# Side-chain swaps in a minibinder against a UPF0033 protein

The target was a bacterial UPF0033 domain-containing protein, possibly one domain of a longer chain. Its binding site combined an exposed loop with neighboring helices, where hydrophobic side chains lay beside charged ones.

Target sequence: MKADAILDTLGLYCPMPIVKTAKKIKDLKIGQVLEVISDDEGIKEDMPAWCKRTGNEFLRIEEGEGEYRVYVRKSK

Starting binder sequence: GPEDLGYIRKLVRMANAHHREVAALPVEEQYARLQEVSTMLVGYIEAQPVSPRLRKRLLKVLQKVLFGFFLKLEDARAAEDAAAAQ

Predicted starting complex, target first:
Amino acid sequence: MKADAILDTLGLYCPMPIVKTAKKIKDLKIGQVLEVISDDEGIKEDMPAWCKRTGNEFLRIEEGEGEYRVYVRKSK
Amino acid sequence: GPEDLGYIRKLVRMANAHHREVAALPVEEQYARLQEVSTMLVGYIEAQPVSPRLRKRLLKVLQKVLFGFFLKLEDARAAEDAAAAQ
């Protein structure tokens, strides 16, 4: 999936991929897509939960080779 | 087992103690301190003389606890932003 920005959070433990997502998404315009790269399995639960709480849109997760690529759209 | 619960309880107690210290800081400083707490507690878990199964469980418990702290931090930030907008 195509994204407007990429955030590398490899090697970071929960909740840090989400913390960094929250910080990075402020730099985006409403409607833009952020790709978050992580090797923390917890992101599969935490990112959708964070999106629901903040009103940002969880789009999808792509998994492969021990990595997760999470796509989020800035909605606020 | 009962021994496993002892490790879990101690981890949660430690995490809550660190959270109380972090929560006393200005909101902007809490984000950086949370990262420090996460790194430190992962290191603590990996140093414990526990089975790989229990170690994985401790890491999952820590992840849930720290995510809860982050959500509270986000609420505090939102309240601060709302107050500043008035």

The 86-residue binder approached the site through its second and third helices. Each candidate was compared with the parent sequence, the best design up to that point. All structures and binding effects were computed rather than measured.

## 1. Position 66

The first candidate had serine in place of Leu66, a helix 3 residue that rested against target Pro15. The swap was predicted to boost binding greatly. Ser66 touched both Cys14 and Pro15 of the target, and new contacts formed elsewhere, including binder Leu34 with target Met16 and binder Thr39 with target Tyr13. The smaller side chain probably let the helices settle closer to the loop. This candidate became the parent sequence.

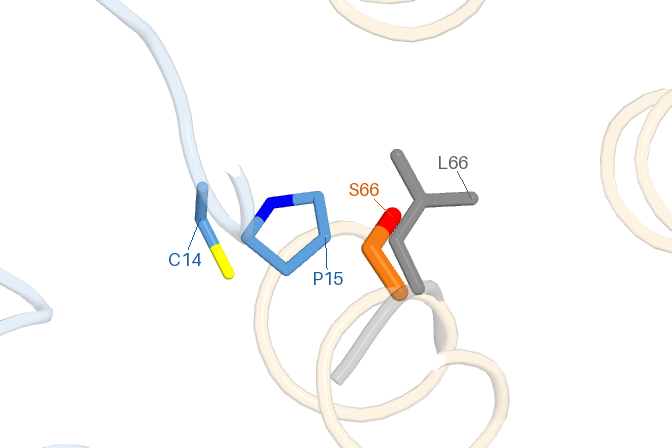
Serine (orange) in place of Leu66 (gray), with target Cys14 and Pro15 in blue. Each close-up shows one of several predicted models, with close polar atoms joined by dashes; only those that persist from model to model count as bonds in the text.

## 2. Position 75

Glutamate was put in place of Asp75, which formed a salt bridge from helix 3 to target Arg53. Predicted binding was essentially unchanged, and the parent sequence stayed. The longer acid kept the bridge, suggesting room for either length.

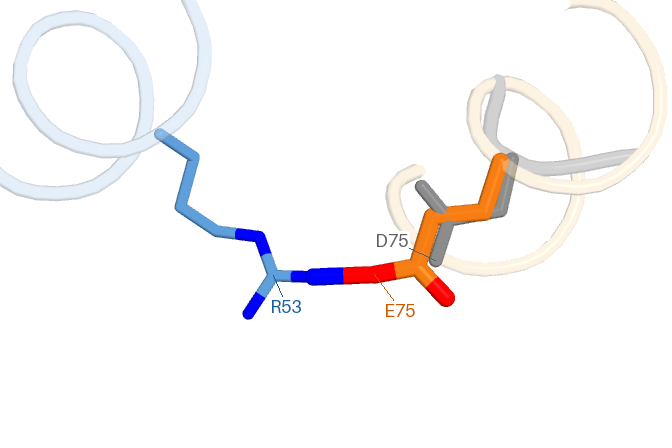
Glutamate in place of Asp75, beside target Arg53.

## 3. Positions 43, 66 and 70

This candidate carried histidine in place of Gly43, leucine in place of Ser66 and tyrosine in place of Phe70. Gly43 had no steady partner, Ser66 met the target loop, and Phe70 covered target Pro15, Ile18, Val19 and Trp50. Together the swaps were predicted to diminish binding sharply. His43 only grazed target Tyr13, Leu66 lost target Cys14, and both Tyr70 and Glu74 lost target Trp50. Renewed bulk at position 66 was a plausible cause, though its share could not be separated here.

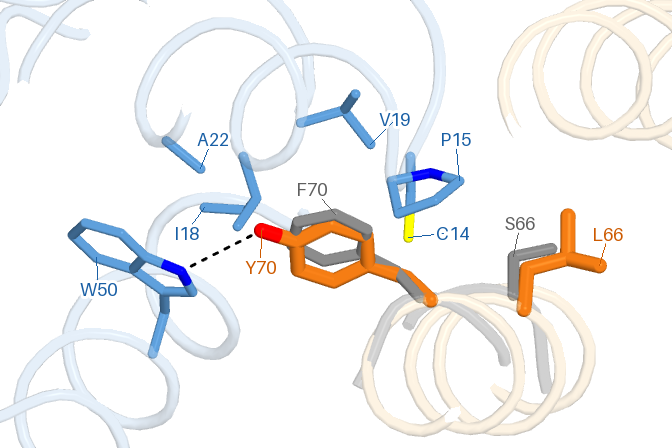
Tyrosine in place of Phe70 and leucine in place of Ser66, with target Cys14, Pro15, Ile18, Val19, Ala22 and Trp50.

## 4. Positions 31, 71 and 74

The swaps were leucine in place of Tyr31, isoleucine in place of Leu71 and glycine in place of Glu74. The old residues contacted target Val19, Arg53 and Trp50, respectively. The combination was predicted to diminish binding. Leu31 and Ile71 kept their partners, but Gly74 had none, and binder Ser38 lost its hydrogen bond to the backbone of target Cys14. Glycine may have removed useful packing or loosened helix 3, although it was not tested alone.

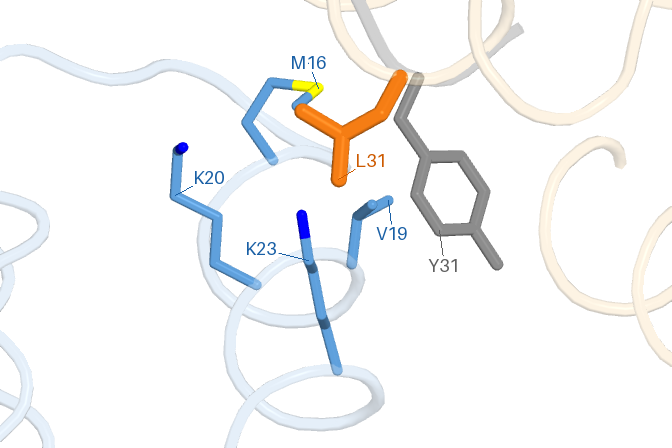
Leucine in place of Tyr31, near target Met16, Val19, Lys20 and Lys23.

## 5. Positions 27, 40 and 46

Helix 2 received glutamine in place of Val27, phenylalanine in place of Met40 and arginine in place of Glu46. None of the old residues touched the target consistently. A boost in binding was predicted, and all three swaps entered the parent sequence. Of the three, only Arg46 reached the target, lying against its Tyr13 and hydrogen bonding to it. The gain could have come from that contact, from removing the acid or from indirect effects of the other swaps.

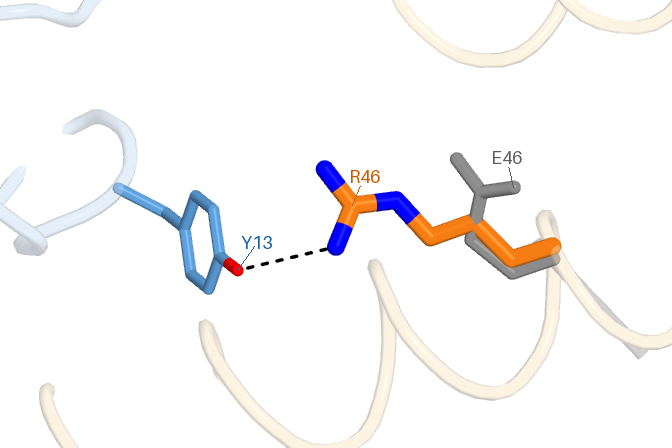
Arginine in place of Glu46, beside target Tyr13.

## 6. Positions 34, 67 and 70

This candidate had glutamate in place of Leu34, leucine in place of Phe67 and arginine in place of Phe70. Leu34 touched target Pro15 and Met16, while the two rings covered a patch including target Ile18, Val19 and Trp50. The swaps were predicted to diminish binding severely. No reliable bound arrangement emerged, so new contacts could not be assigned. Forcing two charges onto a hydrophobic surface was probably costly.

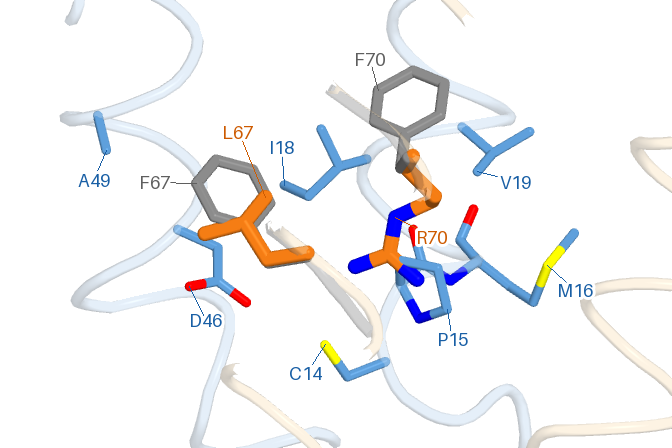
Leucine in place of Phe67 and arginine in place of Phe70, overlaid on the parent pose near target Pro15, Ile18, Val19 and Asp46.

## 7. Position 35

Histidine was tried in place of Gln35, which leaned from helix 2 onto target Leu12 and Met16. The binding prediction hardly moved, and the swap was not kept. His35 retained both partners, so a ring apparently fitted as well as an amide.

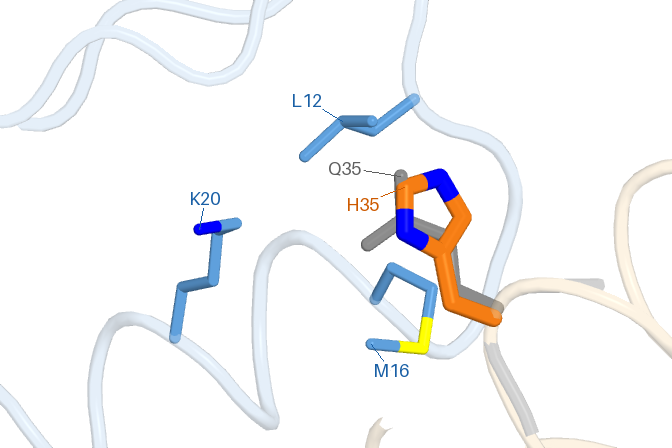
Histidine in place of Gln35, with target Leu12, Met16 and Lys20.

## 8. Position 67

Asparagine stood in place of Phe67, whose ring nestled against target Ile18, Asp46, Ala49 and Trp50. This single swap was predicted to diminish binding greatly. Asn67 made a hydrogen bond to target Asp46 but gave up the ring's packing. A small polar group seemed unable to substitute for that broad hydrophobic surface.

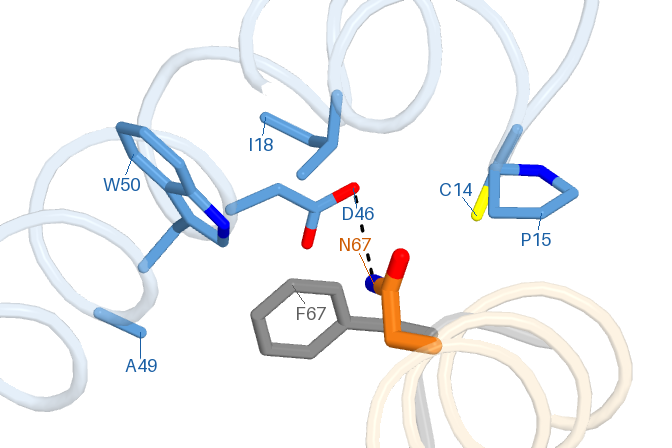
Asparagine in place of Phe67, among target residues including Ile18, Asp46, Ala49 and Trp50.

## 9. Positions 46, 63 and 74

The candidate combined isoleucine in place of Arg46, isoleucine in place of Gln63 and arginine in place of Glu74. Each old residue made hydrogen bonds: Arg46 to target Tyr13, Gln63 to target Glu45 and Asp46, and Glu74 to target Trp50. Predicted binding diminished steeply, and the binder could not be placed with confidence. Losing polar partners may have contributed, but no single swap could be blamed.

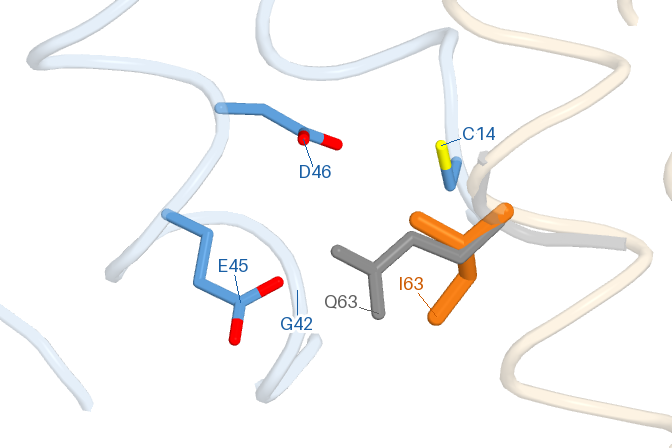
Isoleucine in place of Gln63, overlaid on the parent pose with target Cys14, Gly42, Glu45 and Asp46.

## 10. Position 75

Tryptophan was put in place of Asp75, the salt-bridge partner of target Arg53. The swap was predicted to diminish binding. Trp75 found no lasting contact with the target. A bulky hydrophobic ring with nothing to rest on probably suited this polar edge poorly.

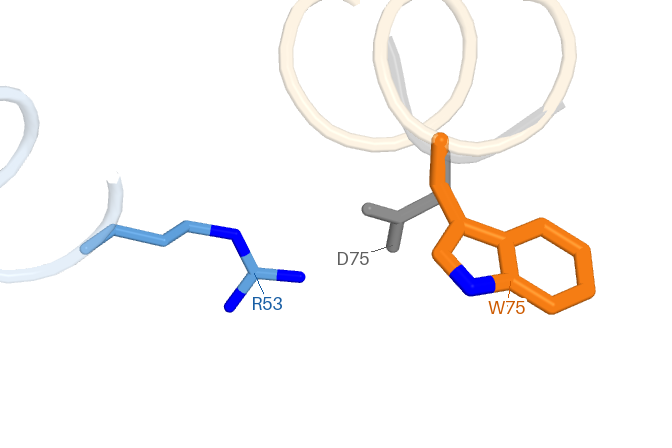
Tryptophan in place of Asp75, with target Arg53.

## 11. Positions 39, 66 and 67

Here leucine stood in place of Thr39, tryptophan in place of Ser66 and lysine in place of Phe67. Thr39 touched target Tyr13, Ser66 met target Cys14 and Pro15, and Phe67 covered the patch around target Ile18. Binding was predicted to diminish greatly, and the model gave no dependable complex. Crowding at the loop and a charge in the hydrophobic patch were both plausible causes.

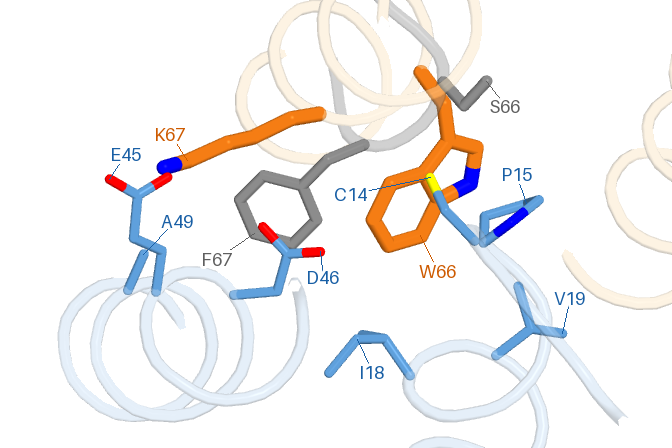
Lysine in place of Phe67 and tryptophan in place of Ser66, near target Cys14, Pro15, Ile18 and Asp46.

## 12. Position 35

Leucine went in place of Gln35, the neighbor of target Leu12 and Met16. Predicted binding held level, leaving the parent sequence as it was. Leu35 touched only target Met16, which suggested that the other contact was dispensable.

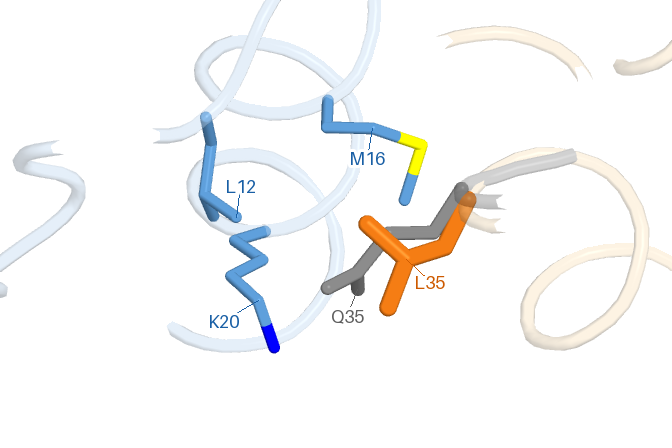
Leucine in place of Gln35, with target Leu12, Met16 and Lys20.

## 13. Position 66

This candidate had only leucine in place of Ser66, which sat against target Cys14 and Pro15. The swap was predicted to diminish binding sharply. Leu66 touched target Pro15 alone, while binder Gln35 and Thr39 lost target Leu12 and Tyr13, respectively. This mirrored the first candidate and supported the inference that bulk here disturbed the fit along the loop.

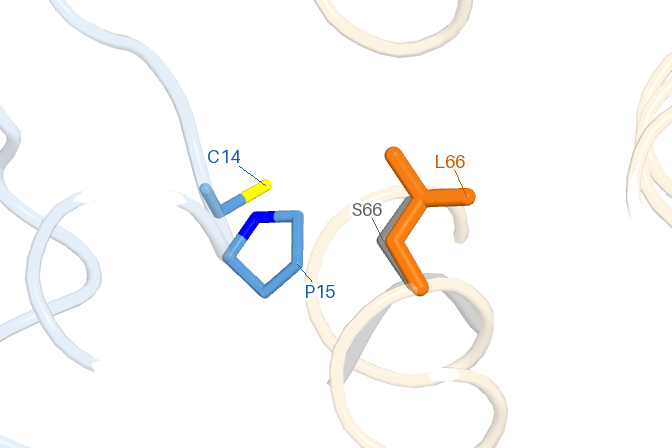
Leucine in place of Ser66, beside target Cys14 and Pro15.

## 14. Position 75

Arginine in place of Asp75 reversed the charge paired with target Arg53. Little change in binding was predicted, and aspartate was retained. Arg75 left two positive charges close together, so the salt bridge apparently contributed little. Tryptophan's earlier penalty therefore more likely reflected its bulky ring than the missing bridge.

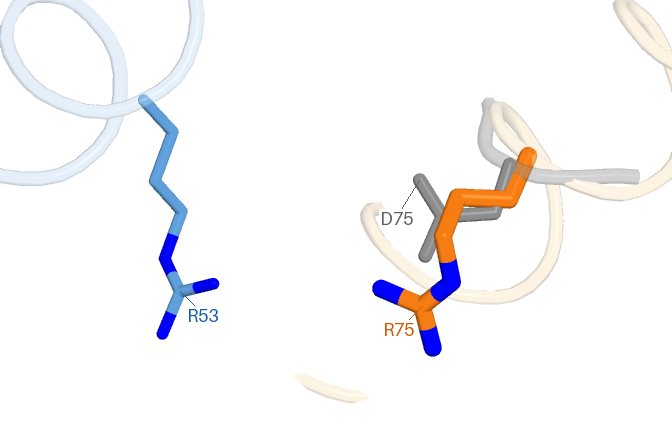
Arginine in place of Asp75, near target Arg53.

## 15. Position 46

Tyrosine was tried in place of Arg46, which lay against target Tyr13 and hydrogen bonded to it. The swap was predicted to be roughly neutral and was not adopted. Tyr46 made no steady target contact, so arginine's contacts alone seemed not to explain the gain in candidate 5.

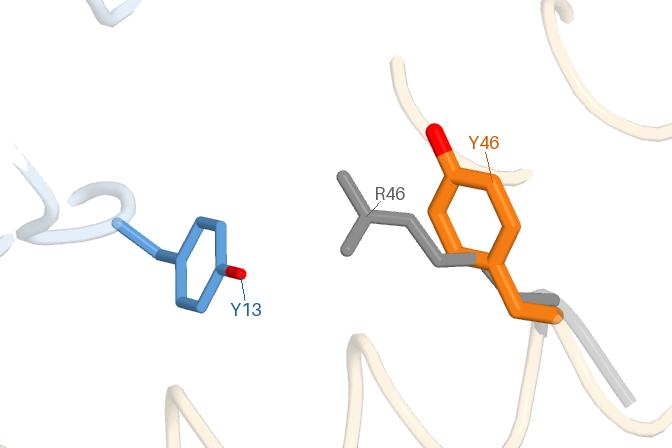
Tyrosine in place of Arg46, with target Tyr13.

## 16. Position 74

Helix 3 received phenylalanine in place of Glu74, the hydrogen-bond partner of target Trp50. Modelled binding remained about the same, and glutamate stayed. Phe74 rested against target Ala22, Trp50 and Thr54, perhaps exchanging a polar contact for packing of similar worth.

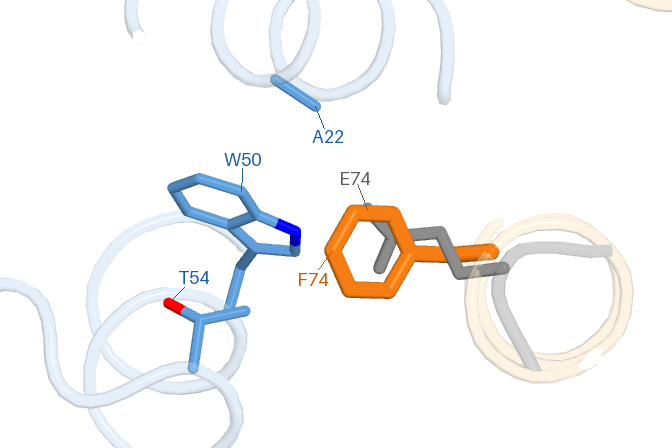
Phenylalanine in place of Glu74, with target Ala22, Trp50 and Thr54.

## 17. Positions 1, 30 and 68

The swaps were serine in place of Gly1 at the N-terminus, lysine in place of Gln30 on helix 2 and glutamate in place of Gly68 on helix 3. None of the old residues had a steady target partner. Predicted binding was much as before, and the swaps were dropped. The new residues also stayed clear of the target, which probably explained the tolerance.

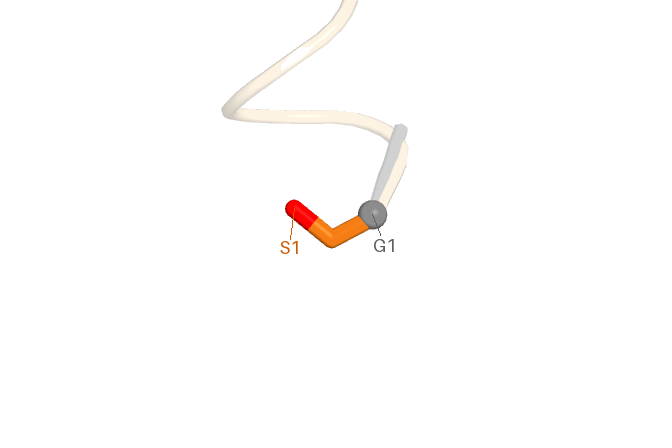
Serine in place of Gly1, with no target residue near enough to show.

## 18. Position 31

Aspartate went in place of Tyr31, which reached from helix 2 to target Val19. The swap was predicted to boost binding and joined the parent sequence. Asp31 kept that contact, and binder Phe70 gained one with target Ala22. The acid may have suited the nearby target Lys23, although no steady salt bridge appeared in this candidate.

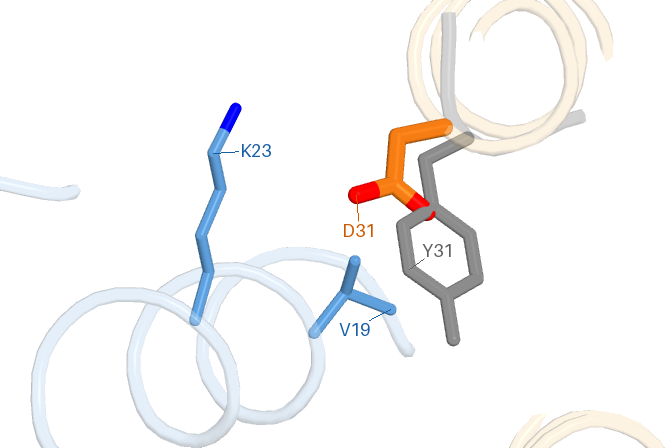
Aspartate in place of Tyr31, near target Val19 and Lys23.

## 19. Position 42

Leucine was put in place of Val42, a helix 2 residue resting on target Tyr13. The swap was predicted to diminish binding greatly. Leu42 still touched that tyrosine, but binder Thr39 and Arg46 lost their packing against it. The longer side chain probably crowded the ring, a cost not offset by a new salt bridge between binder Asp31 and target Lys23.

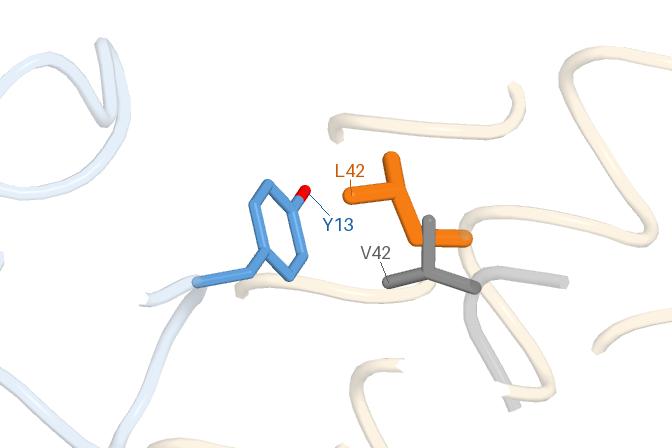
Leucine in place of Val42, beside target Tyr13.

## What the predictions favored

Candidate 18 was the best overall, with predicted binding far above that of the start. It carried forward Gln27, Asp31, Phe40, Arg46 and Ser66.

Final binder sequence: GPEDLGYIRKLVRMANAHHREVAALPQEEQDARLQEVSTFLVGYIRAQPVSPRLRKRLLKVLQKVSFGFFLKLEDARAAEDAAAAQ

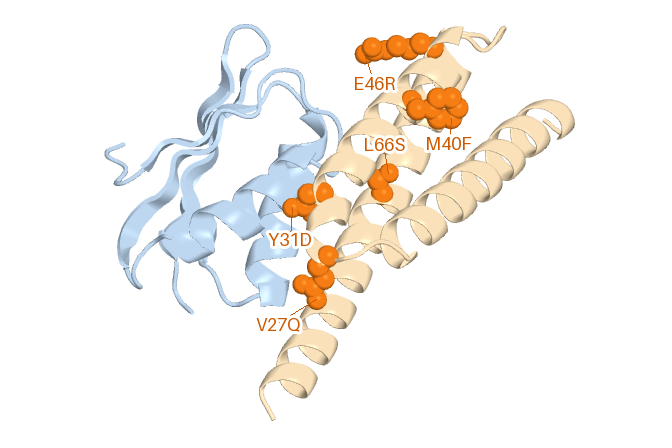
The final complex, with the target in pale blue, the binder in pale orange and side chains that differ from the start as orange spheres.

The predictions favored compact side chains against the target loop: serine at binder position 66 beside target Cys14 and Pro15, and valine at 42 against target Tyr13. The adjoining hydrophobic patch favored phenylalanine at 67. Binder Leu34 and Phe70 extended that packing, and Gln63 hydrogen bonded to target Glu45 and Asp46, although these three were never varied alone.

Around the edge, aspartate was preferred to tyrosine at binder position 31, while positions 35, 46, 74 and 75 each tolerated quite different side chains. The choices to avoid, according to the predictions, were extra bulk at 42 or 66, a small polar residue at 67, tryptophan at 75 and, less certainly, charges at 34, 67 or 70.